Designing a minibinder against an Actinomycetes pyridoxamine 5'-phosphate oxidase family protein

A tryptophan on a short helix is the most distinctive residue of this site, offering a binder both a broad aromatic face and a hydrogen bond donor. It belongs to the target, a pyridoxamine 5'-phosphate oxidase family protein from Actinomycetes. The binder is a helical miniprotein of 66 residues. All structures and binding effects here are computed estimates that still await experimental testing.

Target sequence: MLGKRSRFLLENARFVTLATSGPAGIWASTVNYVVLPNPLRLLWYSLKTARHSLNIAAQPYISGSLFLTGLTGSNAPSGIPIDGAQLTGTCHEVSGPEATEHHREYYERNFPDPAIREQWLLPLSDFRDEGPRRFYSLRVNDWWLYDADRWLVDKHDTRVEVPLSTIHI

Starting binder sequence: SDDELFDGMTDEEMRRLIQEQILILMSQEGEDETKHAKEVQELLEKGEDPKAILLYIVAFLKRRKQ

A model of the two together, with the target as the first chain:
């Protein structure tokens, strides 16, 4: 149940808002991610000079939030048309040969049609060496869902922690 | 060919892909990406044919692969 809700959110939200920190304070930024299994990770790319990228390089402990609205049927938890998650994790810039694998994983998951994917991909050289971009891998440490059942009972707005082992991608 | 890439898509599906690309570009927080996203947004607002807009995006992406 909670694992299934978590999988649906991870596969369909498409964007996560990160909270990162650095010398200038806390920064919120939204990135387009793909989810990877075993362990649960969020993978995206950004410019290495983006503020959230500089913050991650300075210290890797971050949090994030994602949500969906307009949910119906079996996707609406307890009939509520909104679902959402908060998460914590450790994030690193991807380097070396891992960049090749993550380039493939990011684009295959975002663009399942190989003809479209081939046209949409940025070259691997953008993501390493003198290239301006990097992939970032966020290993999820904690994951929390909106407690829809508790809300229906007494309007108490809480979160329920979901064991990561129950989330199957 | 490039013209055939989108033959299986409805206009609505093409517009969704265009809007997703705009969001991806804007999320990068880069000057070139933001400029391109604004150009694509302007074409969409003018009512340009969605397939023509997607081919414009493909051409932009090909230039970056060089």
């Amino acid at each position: 149940m909670l694992g299934k809700r978590s999988r649906f959110l991870l596969e369909n939200a498409r964007f996560v808002t990160l909270a990162t920190s650095g010398p200038a304070g806390i920064w919120a930024s939204t990135v387009n991610y793909v989810v990877l299994p075993n362990p649960l990770r969020l993978l995206w790319y950004s410019l290495k000079t983006a503020r959230h990228s500089l913050n991650i390089a300075a210290q890797p402990y971050i949090s994030g939030s994602l949500f969906l609205t307009g949910l119906t049927g079996s996707n609406a938890p307890s009939g509520i048309p909104i679902d959402g998650a908060q998460l914590t994790g450790t994030c690193h810039e991807v380097s070396g040969p891992e960049a090749t694998e993550h380039h493939r994983e990011y684009y295959e998951r975002n663009f399942p049609d190989p003809a479209i994917r081939e046209q949409w991909l940025l070259p691997l050289s953008d993501f390493r060496d003198e290239g301006p971009r990097r992939f970032y891998s966020l290993r999820v440490n904690d994951w929390w869902l909106y407690d829809a059942d508790r809300w229906l009972v007494d309007k108490h707005d809480t979160r329920v922690e979901v064991p990561l082992s129950t989330i199957h991608i | 060919s490039d013209d055939e890439l989108f033959d299986g898509m409805t206009d609505e599906e093409m517009r969704r892909l265009i809007q997703e690309q705009i969001l991806i570009l804007m999320s990068q927080e880069g000057e070139d990406e933001t400029k391109h996203a604004k150009e694509v947004q302007e074409l969409l607002e003018k009512g340009e044919d969605p397939k023509a807009i997607l081919l414009y995006i493909v051409a932009f992406l090909k230039r970056r692969k060089q």

In the starting model, that tryptophan, target W120, is surrounded by binder F6 from helix 1, L17 and Q21 from helix 2, and L54, I57, V58 and L61 from helix 4. Helix 2 also runs past target F15, N32 and Y45. Salt bridges join binder E20 to target R14 and binder E33 to target R133. Each trial makes a substitution in the parent, meaning the best binder so far, and is judged against it.

Trial 1. G30L, in the loop after binder helix 2, is predicted to leave binding about the same. Glycine only grazes target L47, whereas leucine rests against it. The binder also shifts, bringing its I24 onto target F111 but breaking, among other contacts, the salt bridge from its E33 to target R133. Gains and losses may cancel, and the parent is kept.

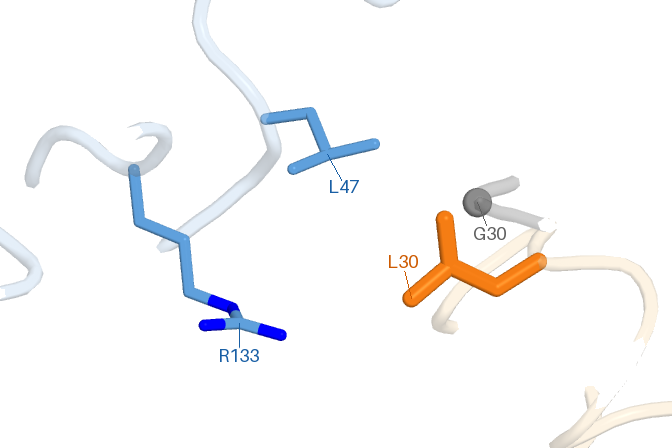
G30L is shown with target L47 and R133, with the old side chain in gray, the new one in orange and target residues in blue. Each close-up shows one of several predicted models, with close polar atoms joined by dashes; the text counts only contacts that most of the models share.

Trial 2. E45A, in binder helix 3, is predicted to strengthen binding. Neither side chain has a lasting contact with the target. Elsewhere, binder Q28 gains a hydrogen bond to target Y45, while some packing against target A115 and W120 is lost. Alanine favors helices and might steady the fold, but the contacts offer no clear explanation. The E45A variant becomes the parent.

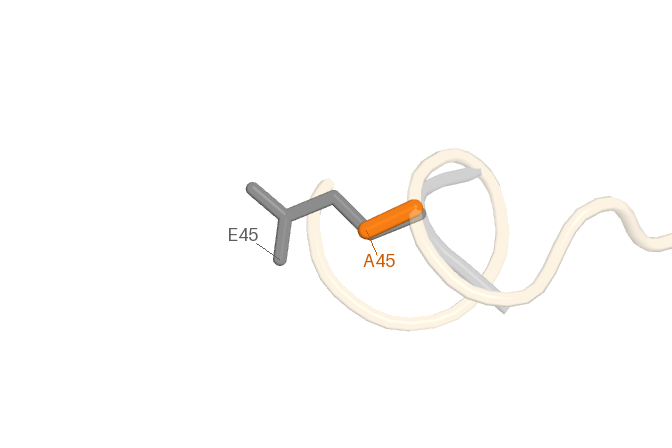
E45A is shown with the old binder laid onto the new pose and no target residue near enough to draw.

Trial 3. With R64K, in binder helix 4, predicted binding weakens. Arginine lies against target W120 and L122, although it is close to the like charge of target R133. Lysine keeps that unfavorable neighbor and loses the packing, which suggests that arginine's broad, flat tip matters here. Contacts gained elsewhere apparently do not compensate, so R64 stays.

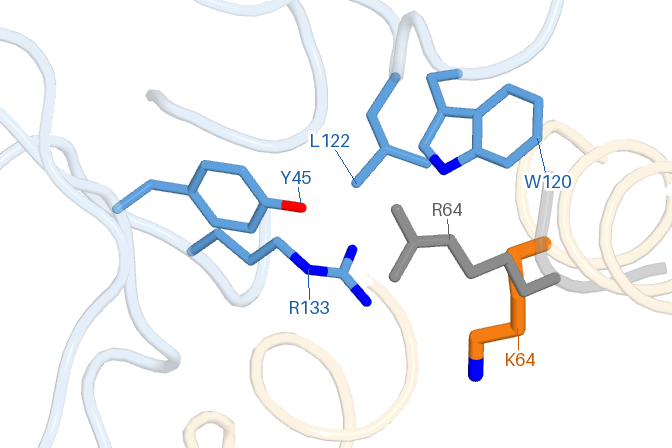
R64K is shown with target Y45, W120, L122 and R133.

Trial 4. V58M, also in helix 4, makes little difference to predicted binding. Valine touches target Q119, and the longer methionine reaches target W120 as well. However, binder Q28 loses its hydrogen bond to target Y45, and binder E33 loses its salt bridge. The extra nonpolar contact seems to be paid for in polar ones, and the substitution is dropped.

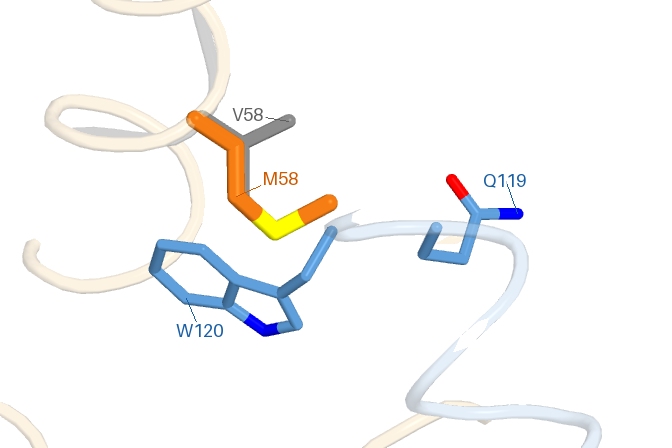
V58M is shown with target Q119 and W120, with the old binder laid onto the new pose.

Trial 5. L61F, a turn further along helix 4, is predicted to weaken binding. Leucine sits against target Q119 and W120, while phenylalanine keeps W120 and trades Q119 for L122. The hydrogen bond from binder Q28 to target Y45 also disappears. A rigid ring may fit this space less comfortably than a branched side chain, even though both are hydrophobic. The parent keeps L61.

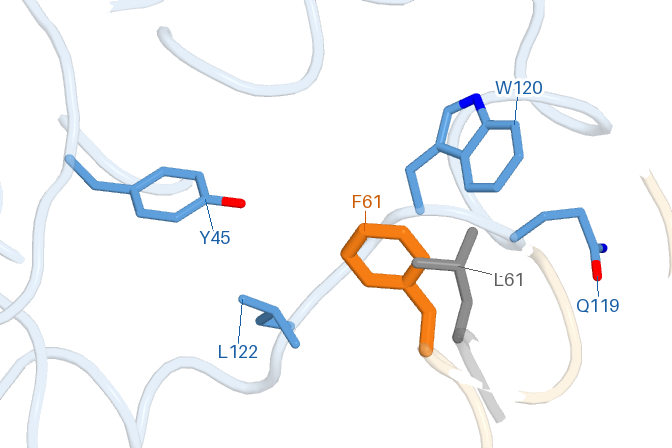
L61F is shown with target Y45, Q119, W120 and L122.

Trial 6. For Q28R, at the end of binder helix 2, computed binding is essentially unchanged. Glutamine lies against target Y45 and hydrogen bonds to it. Arginine does both and adds hydrogen bonds to target N32 and Y106. The cost of stripping water from a charged group and fixing a long side chain in place may absorb that gain. Q28 is retained.

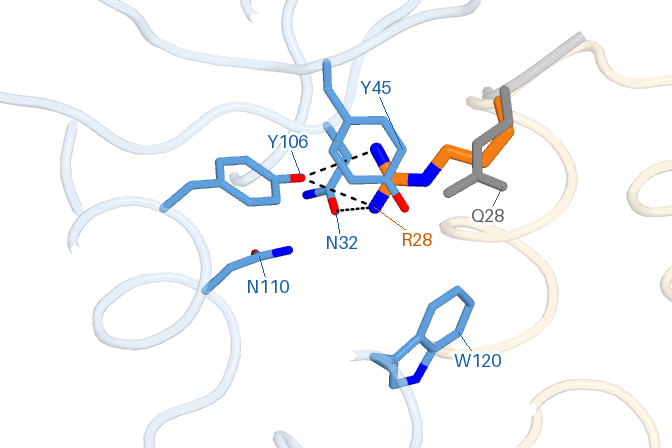
Q28R is shown with target N32, Y45, Y106, N110 and W120.

Trial 7. Q19I, in binder helix 2, is predicted to strengthen binding. Neither residue makes steady contact with the target, and no contacts change elsewhere, so the interface does not explain the result. Better packing within the binder is one possibility. Q19I is carried forward, making the parent E45A+Q19I.

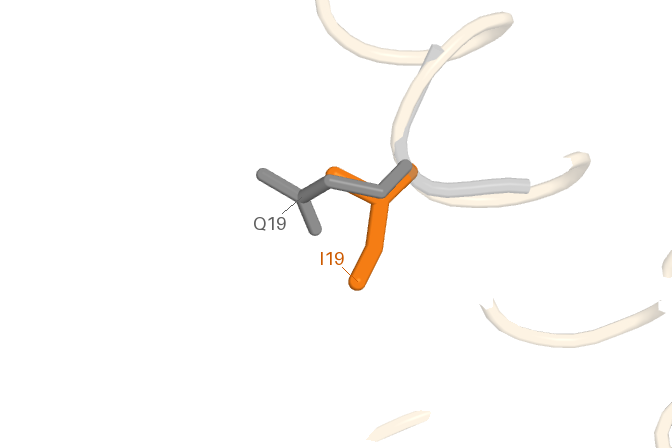
Q19I is shown with no target residue close enough to draw.

Trial 8. E29K, in the loop after helix 2, is predicted to weaken binding sharply. The binder's glutamate only brushes target S29, L47, A50 and H52, and lysine retains just a glancing contact with L47. Such light contacts hardly account for so large an effect. Charge reversal is a plausible cause, since a carboxylate may suit the surroundings of target H52 better than an amine does. E29 stays.

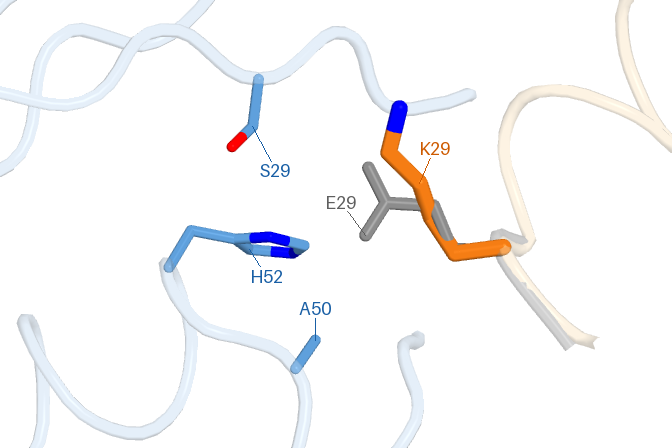
Binder substitution E29K is shown with target S29, A50 and H52.

Trial 9. L61Y, in helix 4, leaves predicted binding roughly where it was. Like phenylalanine, tyrosine contacts target W120 and L122 and gives up Q119. Binder V58 gains contact with W120, but binder L25 loses it, and binder Q21 and Q28 lose their hydrogen bonds to the target. These changes do not explain why tyrosine is tolerated here when phenylalanine is not in trial 5. The parent is unchanged.

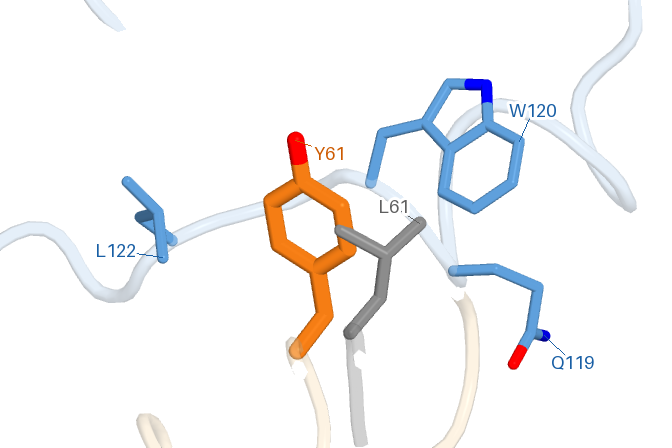
L61Y is shown with target Q119, W120 and L122.

Trial 10. L25H, in binder helix 2, brings a large predicted weakening of binding. Leucine presses against target W120, whereas histidine finds no stable partner on the target. The neighboring binder I24 also loses target F111, although binder V58 gains W120. A polar ring probably makes a poor replacement for leucine in this hydrophobic cluster, and the substitution is discarded.

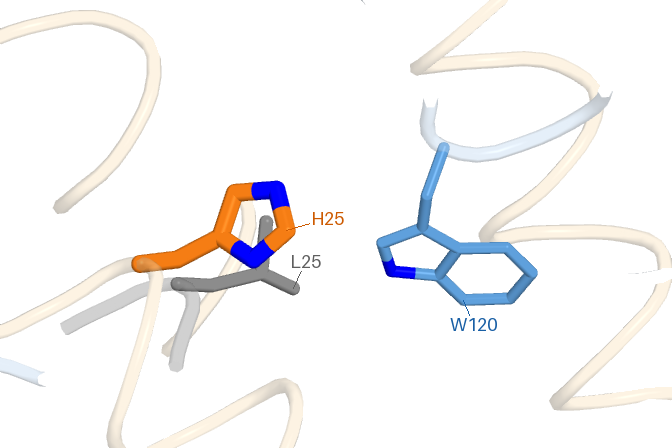
L25H is shown with target W120.

Trial 11. Q21F, a turn earlier in helix 2, is predicted to strengthen binding greatly. Glutamine both touches target W120 and hydrogen bonds to it. Phenylalanine gives up the hydrogen bond and keeps the packing, with no contact changes elsewhere. The likely lesson is that covering the indole with a broad nonpolar surface is worth more here than a hydrogen bond that water could also supply. The parent becomes E45A+Q19I+Q21F.

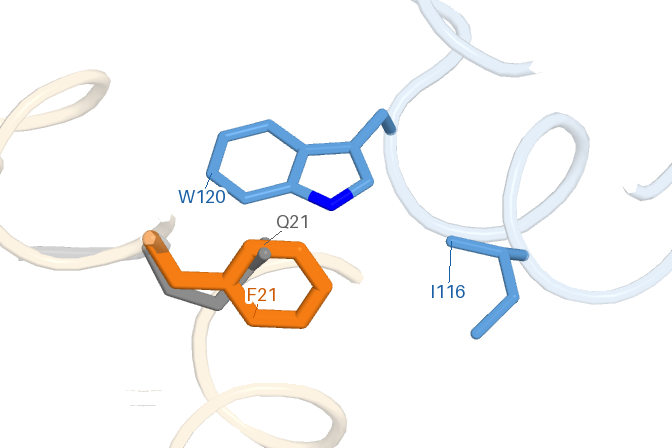
Q21F is shown with target I116 and W120.

Trial 12. With I24F, also in helix 2, binding is predicted to weaken markedly. Isoleucine nestles among target F15, F111 and W120. Phenylalanine still reaches W120 but leaves F15 and F111 for target N32 and Y45. The ring appears too large for the space isoleucine fills, and so turns toward more polar surroundings. I24 is retained.

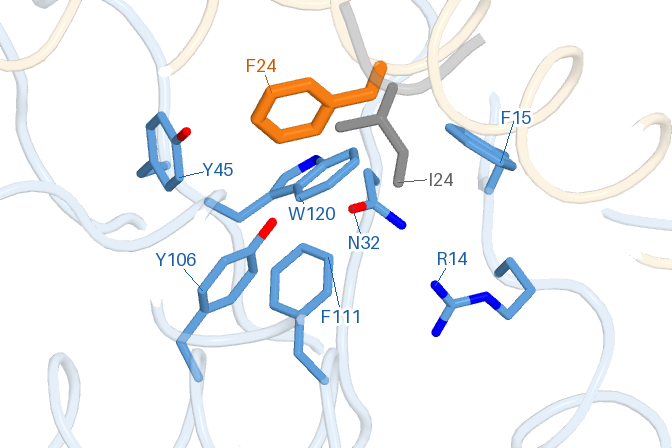
I24F is shown with target R14, F15, N32, Y45, Y106, F111 and W120.

Trial 13. E31P, at the start of binder helix 3, has no appreciable effect on predicted binding. Neither residue holds a contact with the target. Proline is often tolerated in a helix's first turn, where its missing amide hydrogen is not needed, and that may apply here. The substitution is not carried forward.

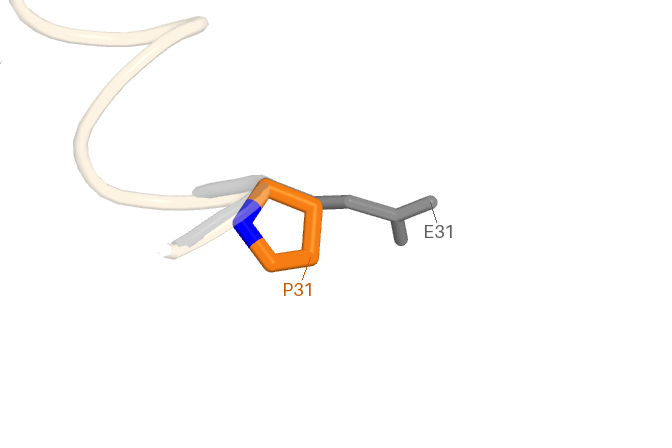
E31P is shown with no target residue near enough to draw.

Trial 14. After D11Q, early in binder helix 2, modelled binding stays about level. Neither side chain engages the target steadily. Far along the chain, binder K65 picks up a hydrogen bond to the backbone of target L121, apparently with little benefit. The parent keeps D11.

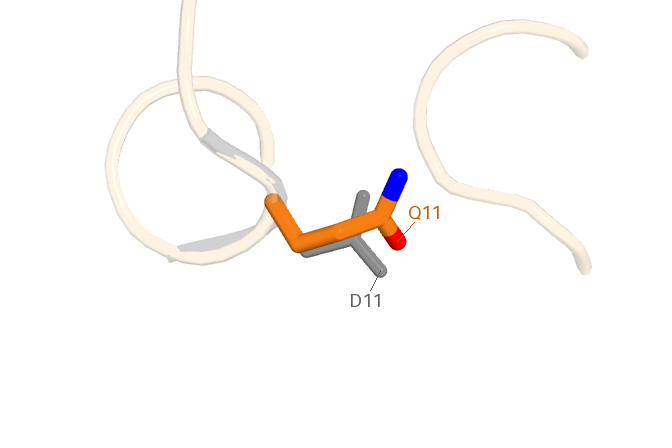
D11Q is shown with no target residue within drawing range.

Trial 15. D3E, in binder helix 1, is predicted to have little effect on binding. The substitution preserves the charge at a position with no lasting target contact. Binder F21 gains contact with target I116 while binder I24 loses target F15, which may be an even exchange. The parent stands.

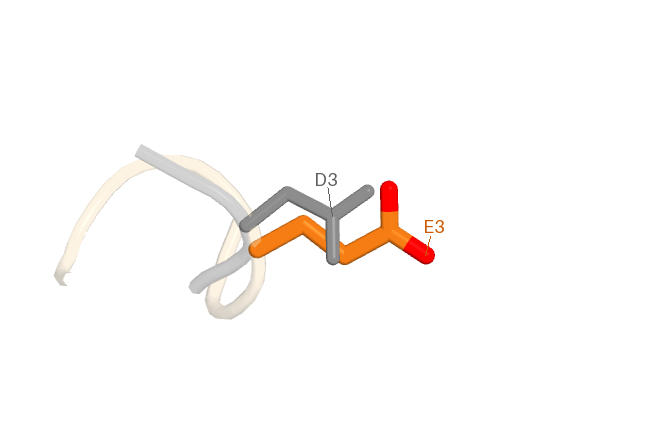
D3E is shown with no target residue close enough to include.

Trial 16. L61Y, made in helix 4 of the current parent, is predicted to weaken binding severely. Leucine rests on target Q119 and W120, but the tyrosine variant cannot be placed reliably on the target, so its contacts are uncertain. The same substitution is neutral in trial 9, and the parents differ only by Q21F. Perhaps rings at binder positions 21 and 61 compete for room around W120. Tolerance in one background need not transfer to another, and L61 stays.

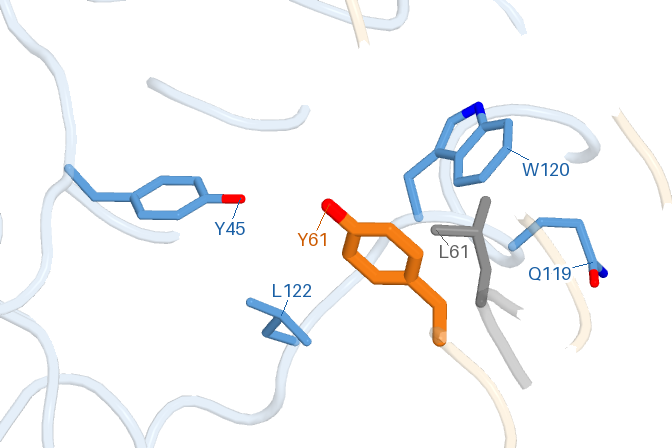
L61Y is shown with target Y45, Q119, W120 and L122.

Trial 17. Q41A, in binder helix 3, neither strengthens nor weakens predicted binding noticeably. There is no steady target contact before or after. Since E45A lies a turn away, its benefit evidently does not extend to every alanine placed in this helix. Q41 is kept.

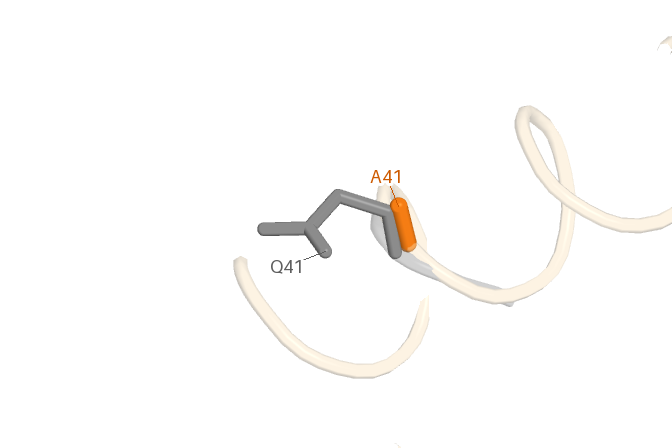
Q41A is shown with no target residue near enough to include.

Trial 18. K65R, near the end of binder helix 4, is predicted to leave binding much as it is. Lysine hydrogen bonds to the backbone of target E118 and lies along target Q119. Arginine keeps the bond to E118 and replaces the packing with a hydrogen bond to the Q119 backbone. Either long, basic side chain seems able to serve these backbone carbonyls, and the parent is retained.

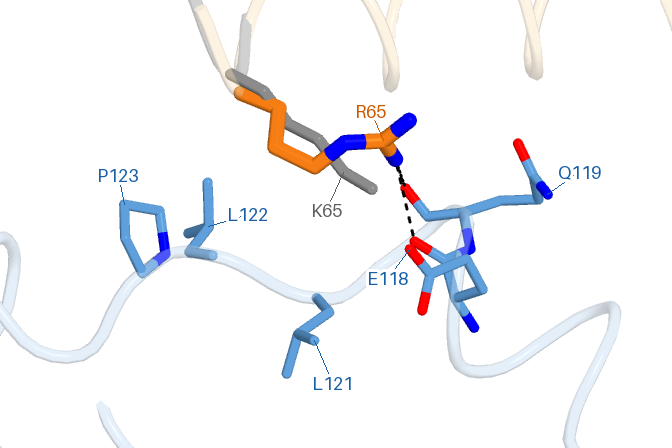
K65R is shown with target E118, Q119, L121, L122 and P123.

The best design overall is Q19I+Q21F+E45A. It is predicted to bind far more strongly than the starting binder, and its interface is modelled with confidence.

Final binder sequence: SDDELFDGMTDEEMRRLIIEFILILMSQEGEDETKHAKEVQELLAKGEDPKAILLYIVAFLKRRKQ

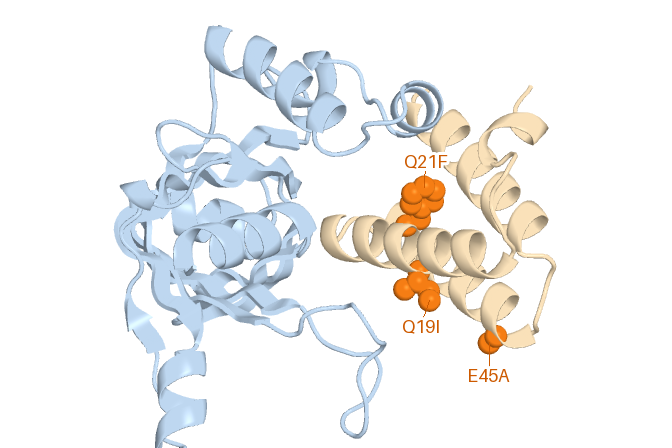
The whole final complex is shown with the target in pale blue, the binder in pale orange and the side chains of Q19I+Q21F+E45A as orange spheres.

The predictions favor a binder that encloses target W120 in closely fitting nonpolar side chains. On the binder, that means phenylalanine at 21, leucine at 25 and 61, and isoleucine at 24, which also reaches target F15 and F111. Away from the interface, they favor binder I19 and A45, for reasons the contacts do not reveal.

Around this core, the favored binder has glutamine or arginine at 28 to hydrogen bond with target Y45, arginine at 64 against target W120 and L122, lysine or arginine at 65 for the target backbone at E118, and glutamate at 29. The salt bridges from binder E20 and E33 to target R14 and R133 are present in the final model, though no trial tests them directly. Extra hydrogen bonds alone bring no predicted gain. In the binder, the predictions argue against lysine at 29 or 64, histidine at 25, phenylalanine at 24, and an aromatic ring at 61, particularly tyrosine once position 21 is phenylalanine.